Recognising an ArsR-Type Domain: Substitutions in a Helical Minibinder

A phenylalanine on the first helix of the target is the landmark of this site: binder residues from two different helices converge on it. The target is an HTH arsR-type domain-containing protein from Candidatus Daviesbacteria, and the binder is a minibinder of 70 residues. The structures here are computed, and each change in binding is a prediction, not a measurement.

Target sequence: MKFKARCYRCFAALAAPARVQIVSLLQENARLSVLEIVKHFKLSQPTISHHLRYLEEAGILDSHKEGKRVYYHLSPICPEQECNIFE

Starting binder sequence: DPLERKELAKRFPELAKELEKIIKRKKGKGREMAKSMLKNARIIFKGFSNSPSMQISTLDYVEAFIKDIQ

A model of the two together, with the target as the first chain:
């Protein structure tokens, strides 16, 4: 694997225990709502939402709305064809 | 798998040592990138303690970074 500037940014976005755990949850569960994710942590919902937005801004997660709920899932496409850190 | 865990537990300190050498000899952006990589890799590697495949991927990324920044 060749290391690129985007890989460095993705790596930095994962560098928190809560964010690593969120990614692990979404590897095991195709998609989860914010509330479903919060149940796995001893952190407040605003704190979890912040981590989710941070991961989404980095391109690691995507979200979509179904009704009034927002669901998160791992981004299905790595823009760099050479790797996907989540697989 | 205990054998895979033992190998991973040996590999991370070796890569961290290489990053420390780079940090000592580099200056400017290269040094700051290496410092961040060491900090981040420690957190991510430990965070994936229940996923050997993610730990392997983490160390492969660190190794690629080291080769690139030489």
């Amino acid at each position: 694997m060749k290391f690129k500037a985007r890989c460095y940014r993705c790596f930095a976005a994962l560098a928190a225990p809560a964010r690593v755990q969120i990614v692990s949850l979404l590897q095991e569960n195709a998609r989860l709502s914010v509330l479903e994710i919060v149940k796995h942590f001893k952190l407040s919902q605003p704190t979890i939402s912040h981590h989710l937005r941070y991961l989404e801004e980095a391109g690691i997660l995507d979200s979509h709305k179904e009704g009034k709920r927002v669901y998160y899932h791992l981004s299905p496409i790595c823009p760099e064809q050479e790797c996907n850190i989540f697989e | 798998d205990p054998l895979e865990r033992k190998e991973l537990a040996k590999r991370f300190p070796e890569l961290a040592k290489e990053l420390e050498k780079i940090i000592k000899r580099k200056k400017g952006k290269g040094r700051e990138m290496a410092k961040s990589m060491l900090k981040n890799a420690r957190i991510i590697f430990k965070g994936f303690s229940n996923s050997p495949s993610m730990q392997i991927s983490t160390l492969d990324y660190v190794e690629a970074f080291i080769k690139d920044i030489q």

The landmark is the target's Phe11. Around it lie the target's Met1, Phe3, Cys7, Tyr8, Leu14, Ala15, Ala16, Pro17 and Val20, with Ile85 and Phe86 near the far end of the chain. The surface is largely oily, with few polar groups. The binder meets it with helix 2 (Met33 to Phe48) and helix 3 (Met54 to Phe65). Each mutant below is built on the working design, which at first is the starting binder, and is compared with it.

1. The first mutant carries Phe48Ile and Tyr61Trp. In the working design, Phe48 on helix 2 rests against the target's Val20, while Tyr61 on helix 3 reaches Met1, Phe3, Cys7, Phe11, Cys83 and Ile85. Should Phe48Ile and Tyr61Trp be made, recognition of the target is predicted to deteriorate severely. The modelled complex has no dependable arrangement, so new contacts cannot be read. Perhaps tryptophan is too bulky for tyrosine's place, but the pair cannot be separated. The working design is unchanged.

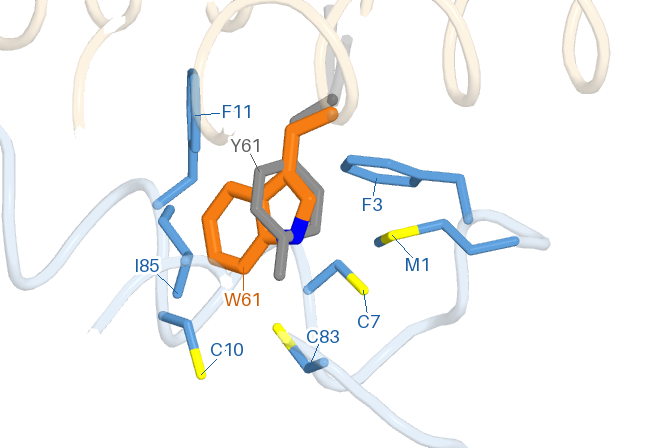
Tyr61Trp in close-up, with the old tyrosine gray, the new tryptophan orange and the target's residues, among them Phe3, Cys7, Phe11 and Ile85, blue. Only one of the repeated predictions is pictured each time, with dashes for its possible hydrogen bonds; the discussion ignores those that don't recur across predictions.

2. The next mutant combines Ile43Gln with Asp60Glu. Ile43, on helix 2, lies against the target's Ala15, Ala16 and Pro17; Asp60, on helix 3, only grazes Met1. Due to Ile43Gln and Asp60Glu, the interaction is predicted to be badly undermined. Again the model cannot place the binder reliably. Asp60Glu keeps the charge, whereas Ile43Gln puts a polar amide against an oily surface, which may be the more harmful change. The working design stands.

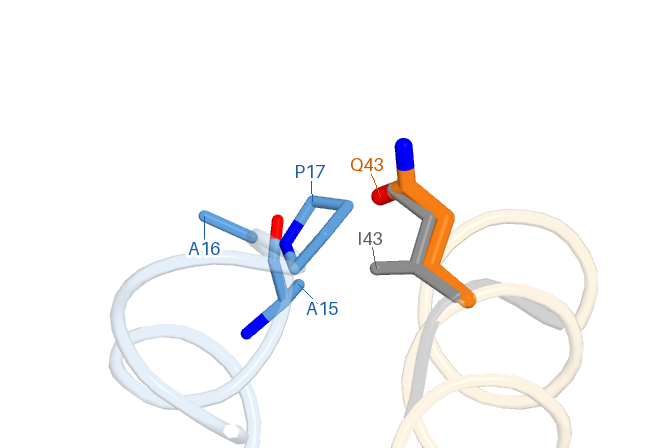
Ile43Gln in close-up, beside the target's Ala15, Ala16 and Pro17.

3. Here Ile43Arg is paired with Ala64Gln. Ile43 has the same alanine and proline neighbors as before, and Ala64, on helix 3, sits against the target's Met1 and Phe3. For Ile43Arg and Ala64Gln, the model expects binding to fall steeply. No trustworthy interface emerges. Both new side chains are larger and more polar than the old ones, and arginine adds a charge, a plausible mismatch with nonpolar neighbors. Neither substitution is carried forward.

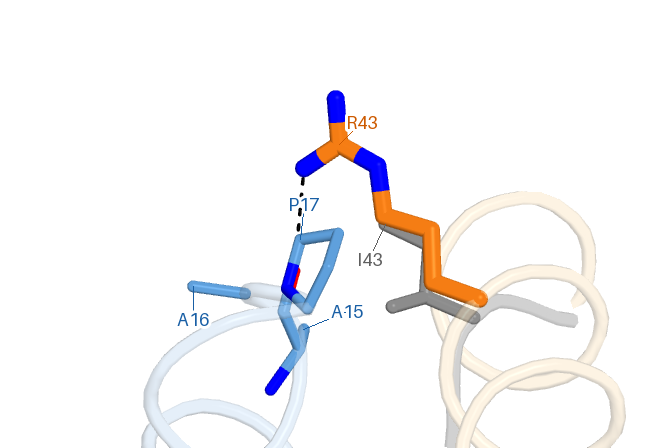
Ile43Arg in close-up, beside the target's Ala15, Ala16 and Pro17.

4. Two helix 3 positions change in this mutant, through Met54Phe and Phe65Lys. Met54 touches the target's Gln27, Ile85 and Phe86, and Phe65 touches Phe3 and Tyr8. The combination of Met54Phe and Phe65Lys is likely a serious setback, by the model's estimate. The predicted complex is too uncertain to interpret. A lysine at 65 would bring a positive charge to a place where an aromatic ring had met two others, a likely cost, though Met54Phe may contribute. The working design is kept.

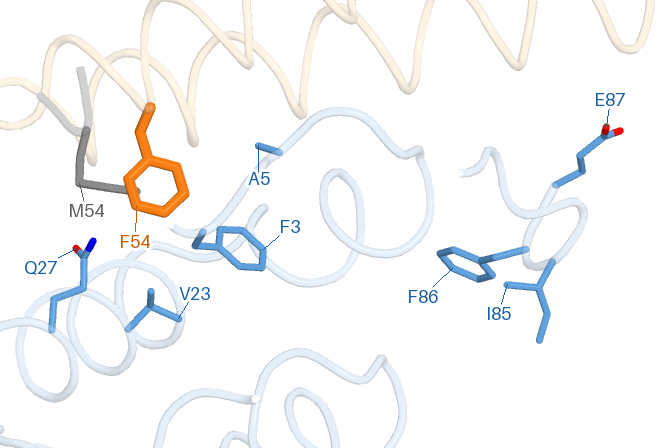
Met54Phe in close-up, with target residues including Gln27, Ile85 and Phe86.

5. This mutant enlarges two side chains, with Ile44Phe and Phe65Trp. Ile44, on helix 2, contacts the target's Phe11, Leu14 and Ala15; Phe65 again meets Phe3 and Tyr8. If Ile44Phe and Phe65Trp are made, binding to the target is likely to be much poorer, according to the prediction. The model offers no settled placement. Both substitutions stay hydrophobic, so lost oiliness is not the obvious explanation; added bulk is a better guess. The working design does not change.

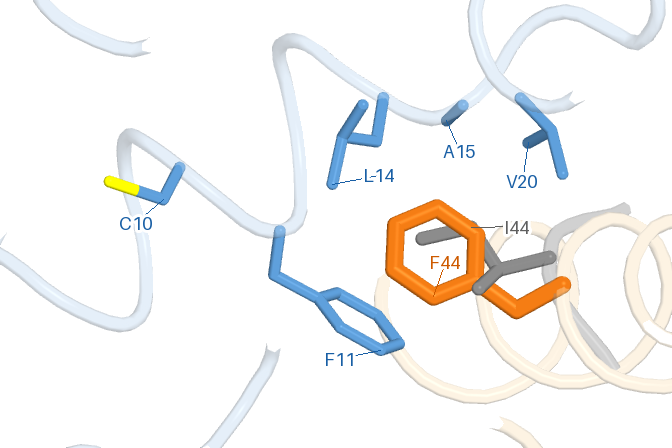
Ile44Phe in close-up, with target residues including Phe11, Leu14 and Ala15.

6. Ile44Leu and Tyr61Trp come together next. Ile44 touches Phe11, Leu14 and Ala15 of the target, and Tyr61 spans Met1, Phe3, Cys7, Phe11, Cys83 and Ile85. With Ile44Leu and Tyr61Trp, the binder likely ranks far below the working design, as modelled. This time the contacts are readable. Leu44 keeps all of its predecessor's neighbors, but Trp61 gives up Phe3, Cys7 and Cys83 and meets Cys10 and Leu14 instead, while Ile43 loses Pro17. The larger ring system may fit poorly, although Ile44Leu is not cleared of blame. Both are dropped.

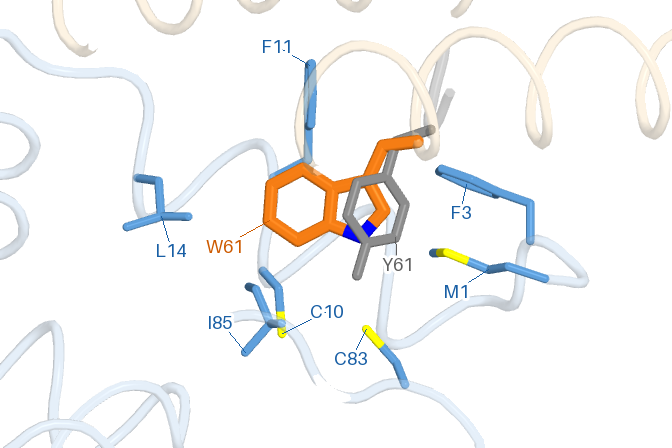
Tyr61Trp in close-up, with target residues including Phe3, Cys10, Phe11 and Leu14.

7. Helix 2 alone is altered here, by Ser36Lys and Ala41Leu. Ser36 hydrogen-bonds to the target's Tyr8 and lies against it; Ala41 nestles on Phe11. Should Ser36Lys and Ala41Leu be made, recognition of the target is predicted to deteriorate. Lys36 merely skims Tyr8 and Ala12, without the hydrogen bond, and Leu41 has only slight contact with Phe11 despite being larger. Both long side chains may be hard to accommodate where small ones had sat. The working design remains as it was.

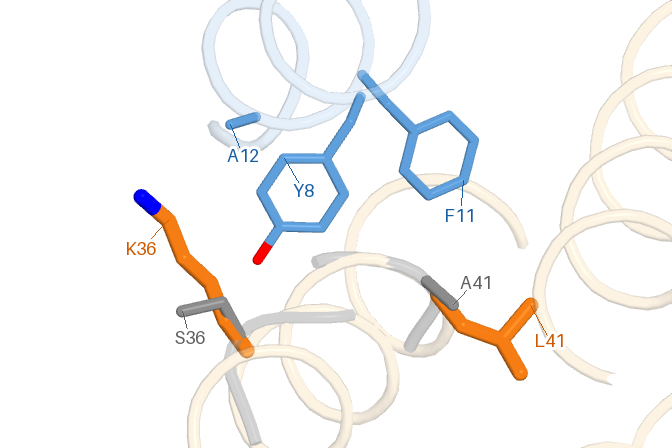
Ser36Lys and Ala41Leu in close-up, near the target's Tyr8, Phe11 and Ala12.

8. A single substitution follows, Val62Ile. Val62, on helix 3, makes only marginal contact with the target's Phe11. Due to Val62Ile, the interaction is predicted to be essentially undisturbed. Ile62 has the same marginal contact with Phe11. One hydrophobic side chain replaces another of similar shape at the margin of the interface, so little change is unsurprising. The substitution is not carried forward.

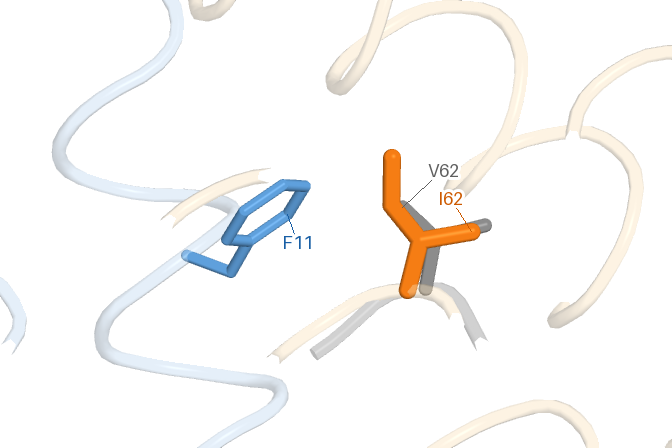
Val62Ile in close-up, near the target's Phe11.

9. Met33Gly and Phe48Leu are made together on helix 2. Met33 rests on the target's Tyr8, and Phe48 on Val20. For Met33Gly and Phe48Leu, the model expects binding to fall. Gly33 is left with a trace of contact with Tyr8, Leu48 still reaches Val20, and Met54 loses Ile85. Glycine has no side chain to cover the tyrosine, which probably matters, but the share due to Phe48Leu is unknown. The working design is retained.

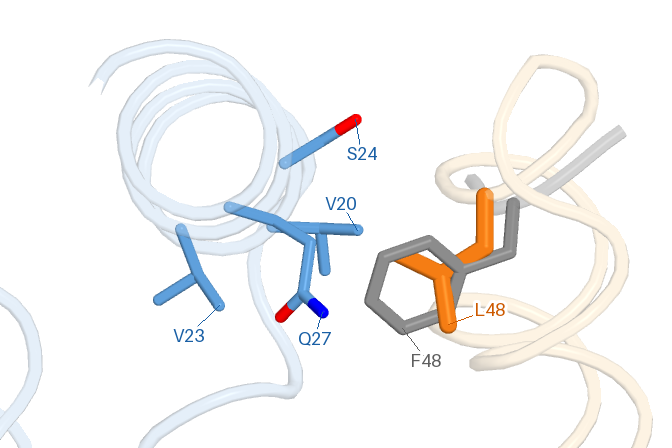
Phe48Leu in close-up, with the target's Val20, Val23, Ser24 and Gln27.

10. This mutant joins Ile44Tyr to Phe65Asn. Ile44 lies among the target's Phe11, Leu14 and Ala15, and Phe65 against Phe3 and Tyr8. The pairing of Ile44Tyr and Phe65Asn is likely a major setback, on the model's evidence. The predicted pose cannot be relied on. Tyrosine is bulkier than isoleucine, and asparagine swaps an aromatic ring for a small polar group; either could spoil the fit. The working design carries on unchanged.

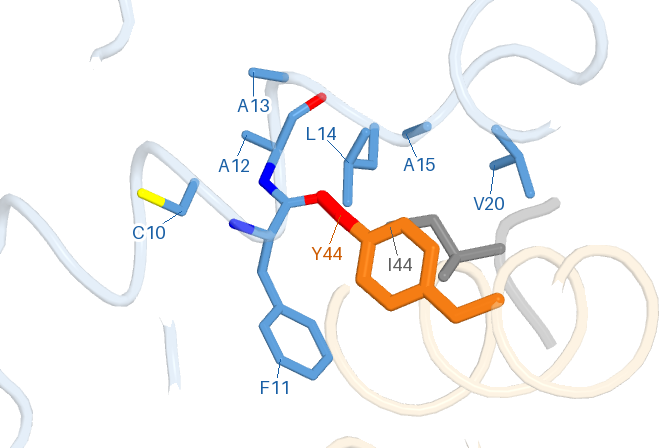
Ile44Tyr in close-up, with target residues including Phe11, Leu14 and Ala15.

11. Tyr61Ala and Ala64Thr both fall on helix 3. Tyr61 holds its broad set of target neighbors, from Met1 and Phe3 through Phe11 to Ile85, and Ala64 touches Met1 and Phe3. If Tyr61Ala and Ala64Thr are made, binding to the target is likely to be far poorer, in the model's view. No definite interface is recovered. Alanine removes the whole aromatic ring and probably leaves much of that surface uncovered; the effect of threonine cannot be told apart. Neither is adopted.

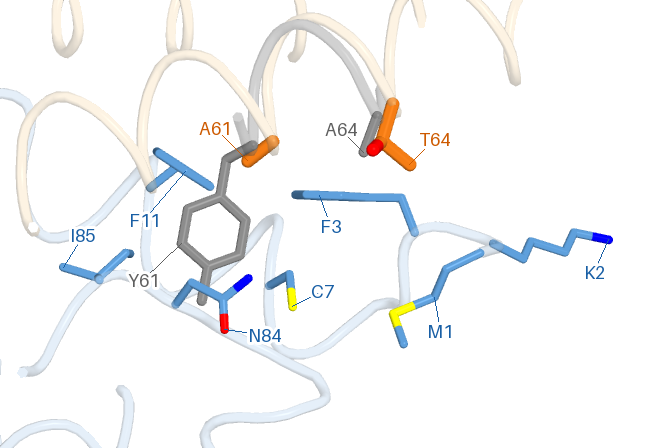
Tyr61Ala and Ala64Thr in close-up, with target residues including Met1, Phe3, Phe11 and Ile85.

12. The substitutions now are Ser36Val, on helix 2, and Thr58Lys, on helix 3. Ser36 hydrogen-bonds to the target's Tyr8, and Thr58 sits against Phe11. With Ser36Val and Thr58Lys, the binder likely ranks far below the working design in predicted binding. The model finds no convincing arrangement. Valine cannot supply a side-chain hydrogen bond, and lysine would bring a charge toward Phe11; both are reasonable suspects. The working design is not altered.

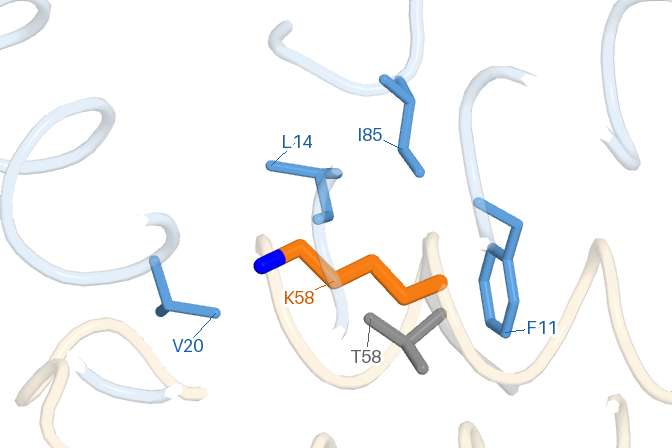
Thr58Lys in close-up, the mutant laid onto the earlier design's pose, with the target's Phe11, Leu14, Val20 and Ile85.

13. Asn40Arg is made alone. Asn40, near the middle of helix 2, touches the target's Phe11 and Ala15. Should Asn40Arg be made, recognition of the target is predicted to deteriorate sharply. The resulting complex is not modelled with any certainty. Because nothing else changes, the loss belongs to this substitution. Arginine is much longer than asparagine, so crowding is a likely cause. The working design stays in place.

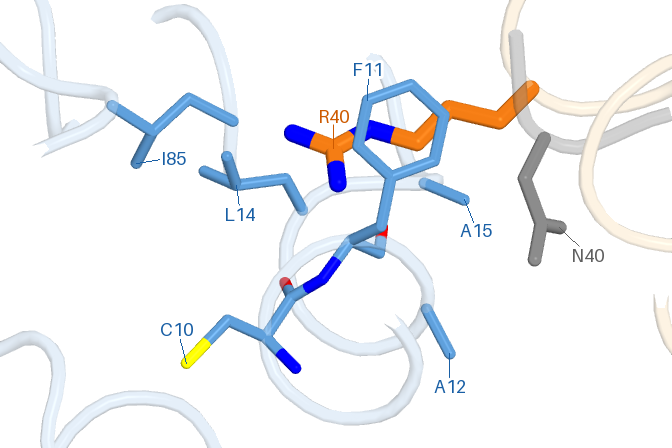
Asn40Arg in close-up, the mutant laid onto the earlier design's pose, with target residues including Phe11 and Ala15.

14. Met54Thr and Tyr61Ala are combined on helix 3. Met54 covers the target's Gln27, Ile85 and Phe86, and Tyr61 covers Phe3, Cys7, Phe11 and their neighbors. Due to Met54Thr and Tyr61Ala, the interaction is predicted to be gravely undermined. The binder has no firm position in the model. Both side chains become smaller, so a loss of hydrophobic cover is the simplest reading, without saying which matters more. The working design holds.

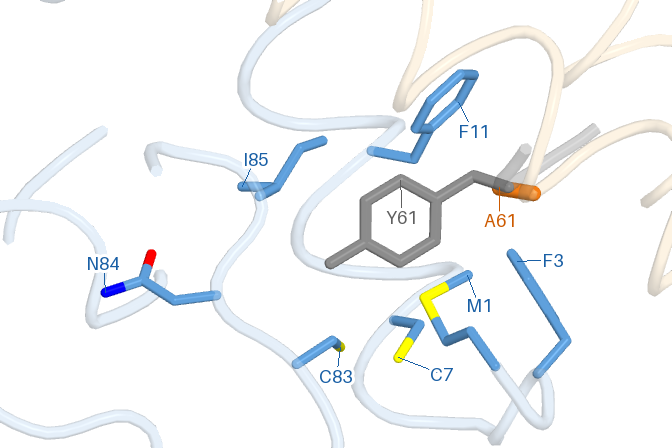
Tyr61Ala in close-up, the mutant laid onto the earlier design's pose, with target residues including Phe3, Cys7, Phe11 and Ile85.

15. Ala41Ser is another lone substitution. Ala41 lies against the target's Phe11. For Ala41Ser, the model expects binding to rise. Ser41 keeps the contact with Phe11; elsewhere, Tyr61 gains Tyr8 while Met37 loses Phe3. Serine is nearly as small as alanine, which may be why it is tolerated, but the contacts do not clearly explain the gain. Ala41Ser enters the working design.

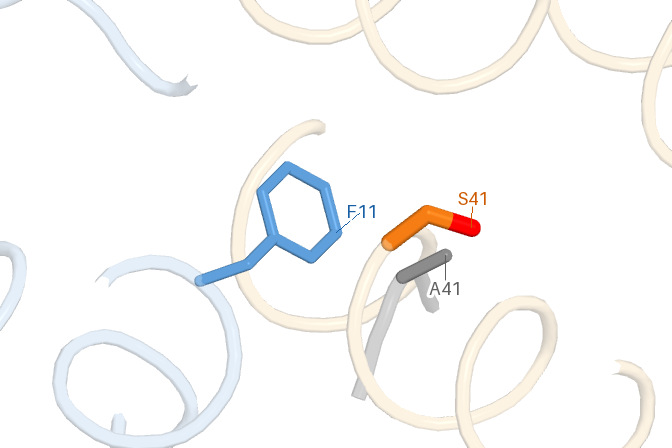
Ala41Ser in close-up, beside the target's Phe11.

16. Ile43Thr is tested alone on the updated design. Ile43 still touches the target's Ala15, Ala16 and Pro17. Ile43Thr is likely a setback, as the model sees it. Thr43 retains all those neighbors, but Tyr61 loses its contact with Tyr8. Threonine is more polar than isoleucine, so its contacts with this oily patch may be worth less. The working design keeps Ile43.

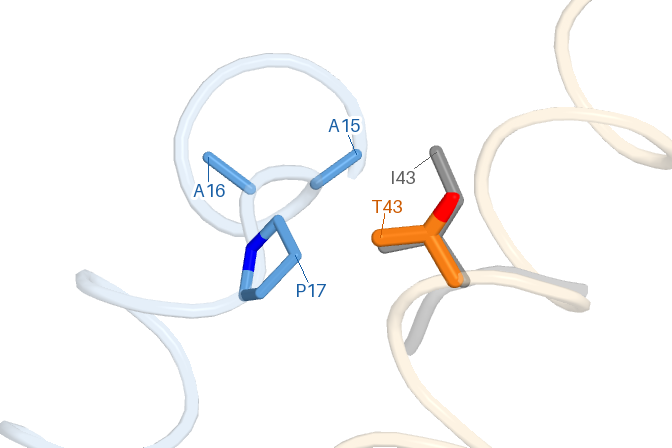
Ile43Thr in close-up, beside the target's Ala15, Ala16 and Pro17.

17. Asn40Met and Phe48Ser are introduced together. Asn40 touches the target's Phe11 and Ala15, and Phe48 now touches Leu14, Val20 and Val23. If Asn40Met and Phe48Ser are made, binding to the target is likely to be much poorer, by prediction. Met40 adds Tyr8 and Ala12 to its contacts, but Ser48 is nearly out of reach of Val20. The binder shifts, and Tyr61 loses its side-chain hydrogen bond to the backbone of Tyr8. Replacing a large aromatic with a small polar residue is a likely contributor. The working design is left alone.

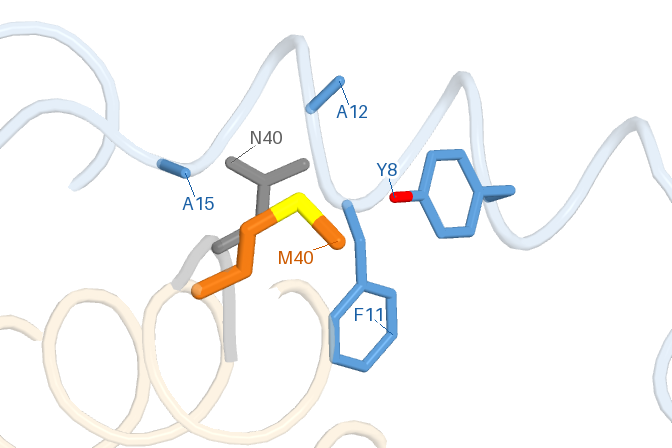
Asn40Met in close-up, with the target's Tyr8, Phe11, Ala12 and Ala15.

18. Ser53Arg and Tyr61Phe follow, both on helix 3. Ser53 has no steady contact with the target; Tyr61 touches Ala5, Cys7, Tyr8 and Phe11 and hydrogen-bonds to the backbone of Tyr8. With Ser53Arg and Tyr61Phe, the binder likely ranks above the working design in modelled binding. Arg53 comes only marginally near Glu87, and Phe61 meets Phe3, Cys7, Phe11 and Ile85 without the hydrogen bond. Phenylalanine keeps the ring and drops the polar hydroxyl, which may suit this oily surface, though the two effects are not separated. Both join the working design.

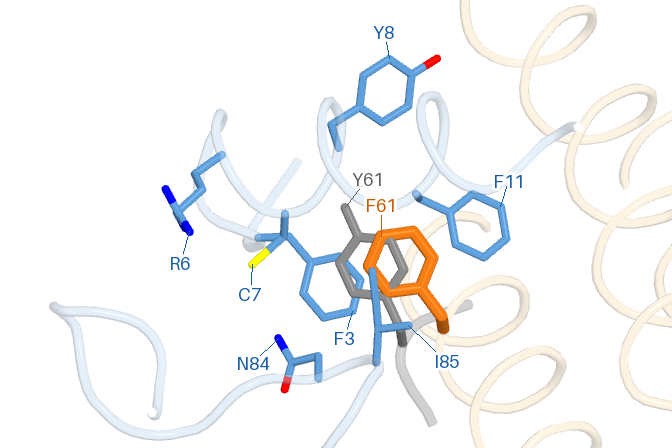
Tyr61Phe in close-up, with target residues including Phe3, Cys7, Tyr8, Phe11 and Ile85.

19. Asn40Asp on helix 2 is paired with Ser51Asn in the loop before helix 3. Asn40 touches the target's Phe11 and Ala15, while Ser51 has no steady target contact. Should Asn40Asp and Ser51Asn be made, recognition of the target is predicted to improve. Asp40 keeps the same neighbors, Asn51 hydrogen-bonds to Ser24 and Gln27, and Phe48 gains Val23. The new polar contacts are a plausible source of the gain, but Asn40Asp could also contribute. Both are carried forward.

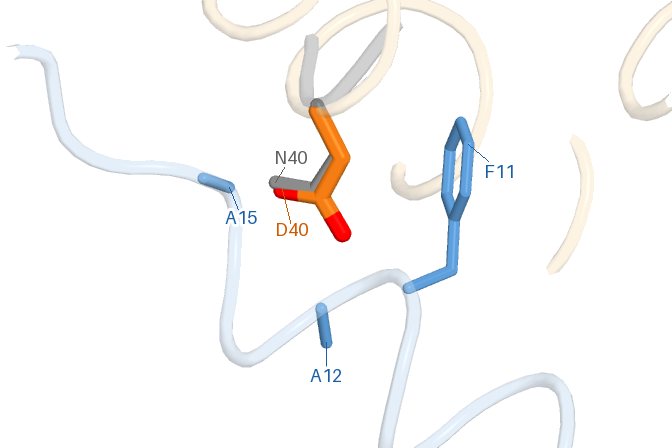
Asn40Asp in close-up, with the target's Phe11, Ala12 and Ala15.

This last mutant is the best design overall, and its predicted binding is far better than that of the starting binder. It carries Asn40Asp, Ala41Ser, Ser51Asn, Ser53Arg and Tyr61Phe.

Final binder sequence: DPLERKELAKRFPELAKELEKIIKRKKGKGREMAKSMLKDSRIIFKGFSNNPRMQISTLDFVEAFIKDIQ

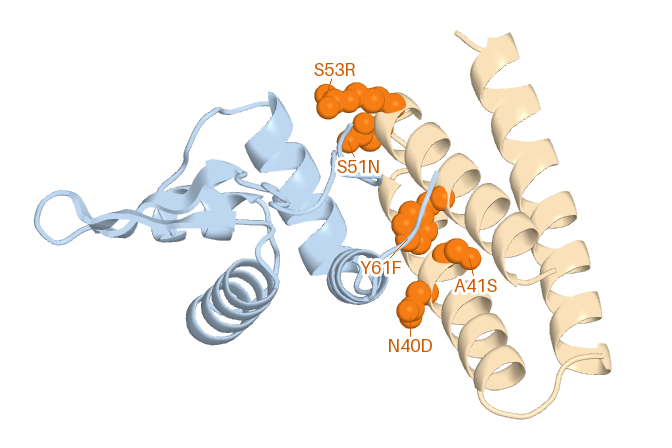
The whole final complex, with the target pale blue, the binder pale orange and the side chains that differ from the start shown as orange spheres.

What does this target want from a binder? Above all, the predictions favor hydrophobic cover around its Phe11. At binder position 61 they favor an aromatic ring of moderate size: phenylalanine appears in the best design, while every mutant with tryptophan or alanine there fares far worse, always alongside a second change. At 44, isoleucine is the safe choice, since leucine, phenylalanine and tyrosine all appear in much weaker mutants, though never alone. At 43, facing Ala15, Ala16 and Pro17, the case for isoleucine is firmer, because threonine alone lowers predicted binding.

Phe48, Met54 and Phe65 are also best left hydrophobic and unchanged; every mutant altering them loses, but none isolates them. Close to Phe11, small side chains are favored at 41, where serine alone helps, and a compact one at 40, where arginine alone is very costly and aspartate is accepted. Met33, Ser36, Thr58 and Ala64 carry weaker evidence, all from paired substitutions, and advise caution rather than a rule.

Polar groups look most useful at the rim. In the final model, Asn51 hydrogen-bonds to the target's Ser24 and Gln27, and the side chains of Arg53 and Ser57 hydrogen-bond to the backbone of Phe86 and Ile85. The predictions therefore favor an oily, closely fitted center with polar contacts at its edge, and they warn against long or charged side chains pushed into that center.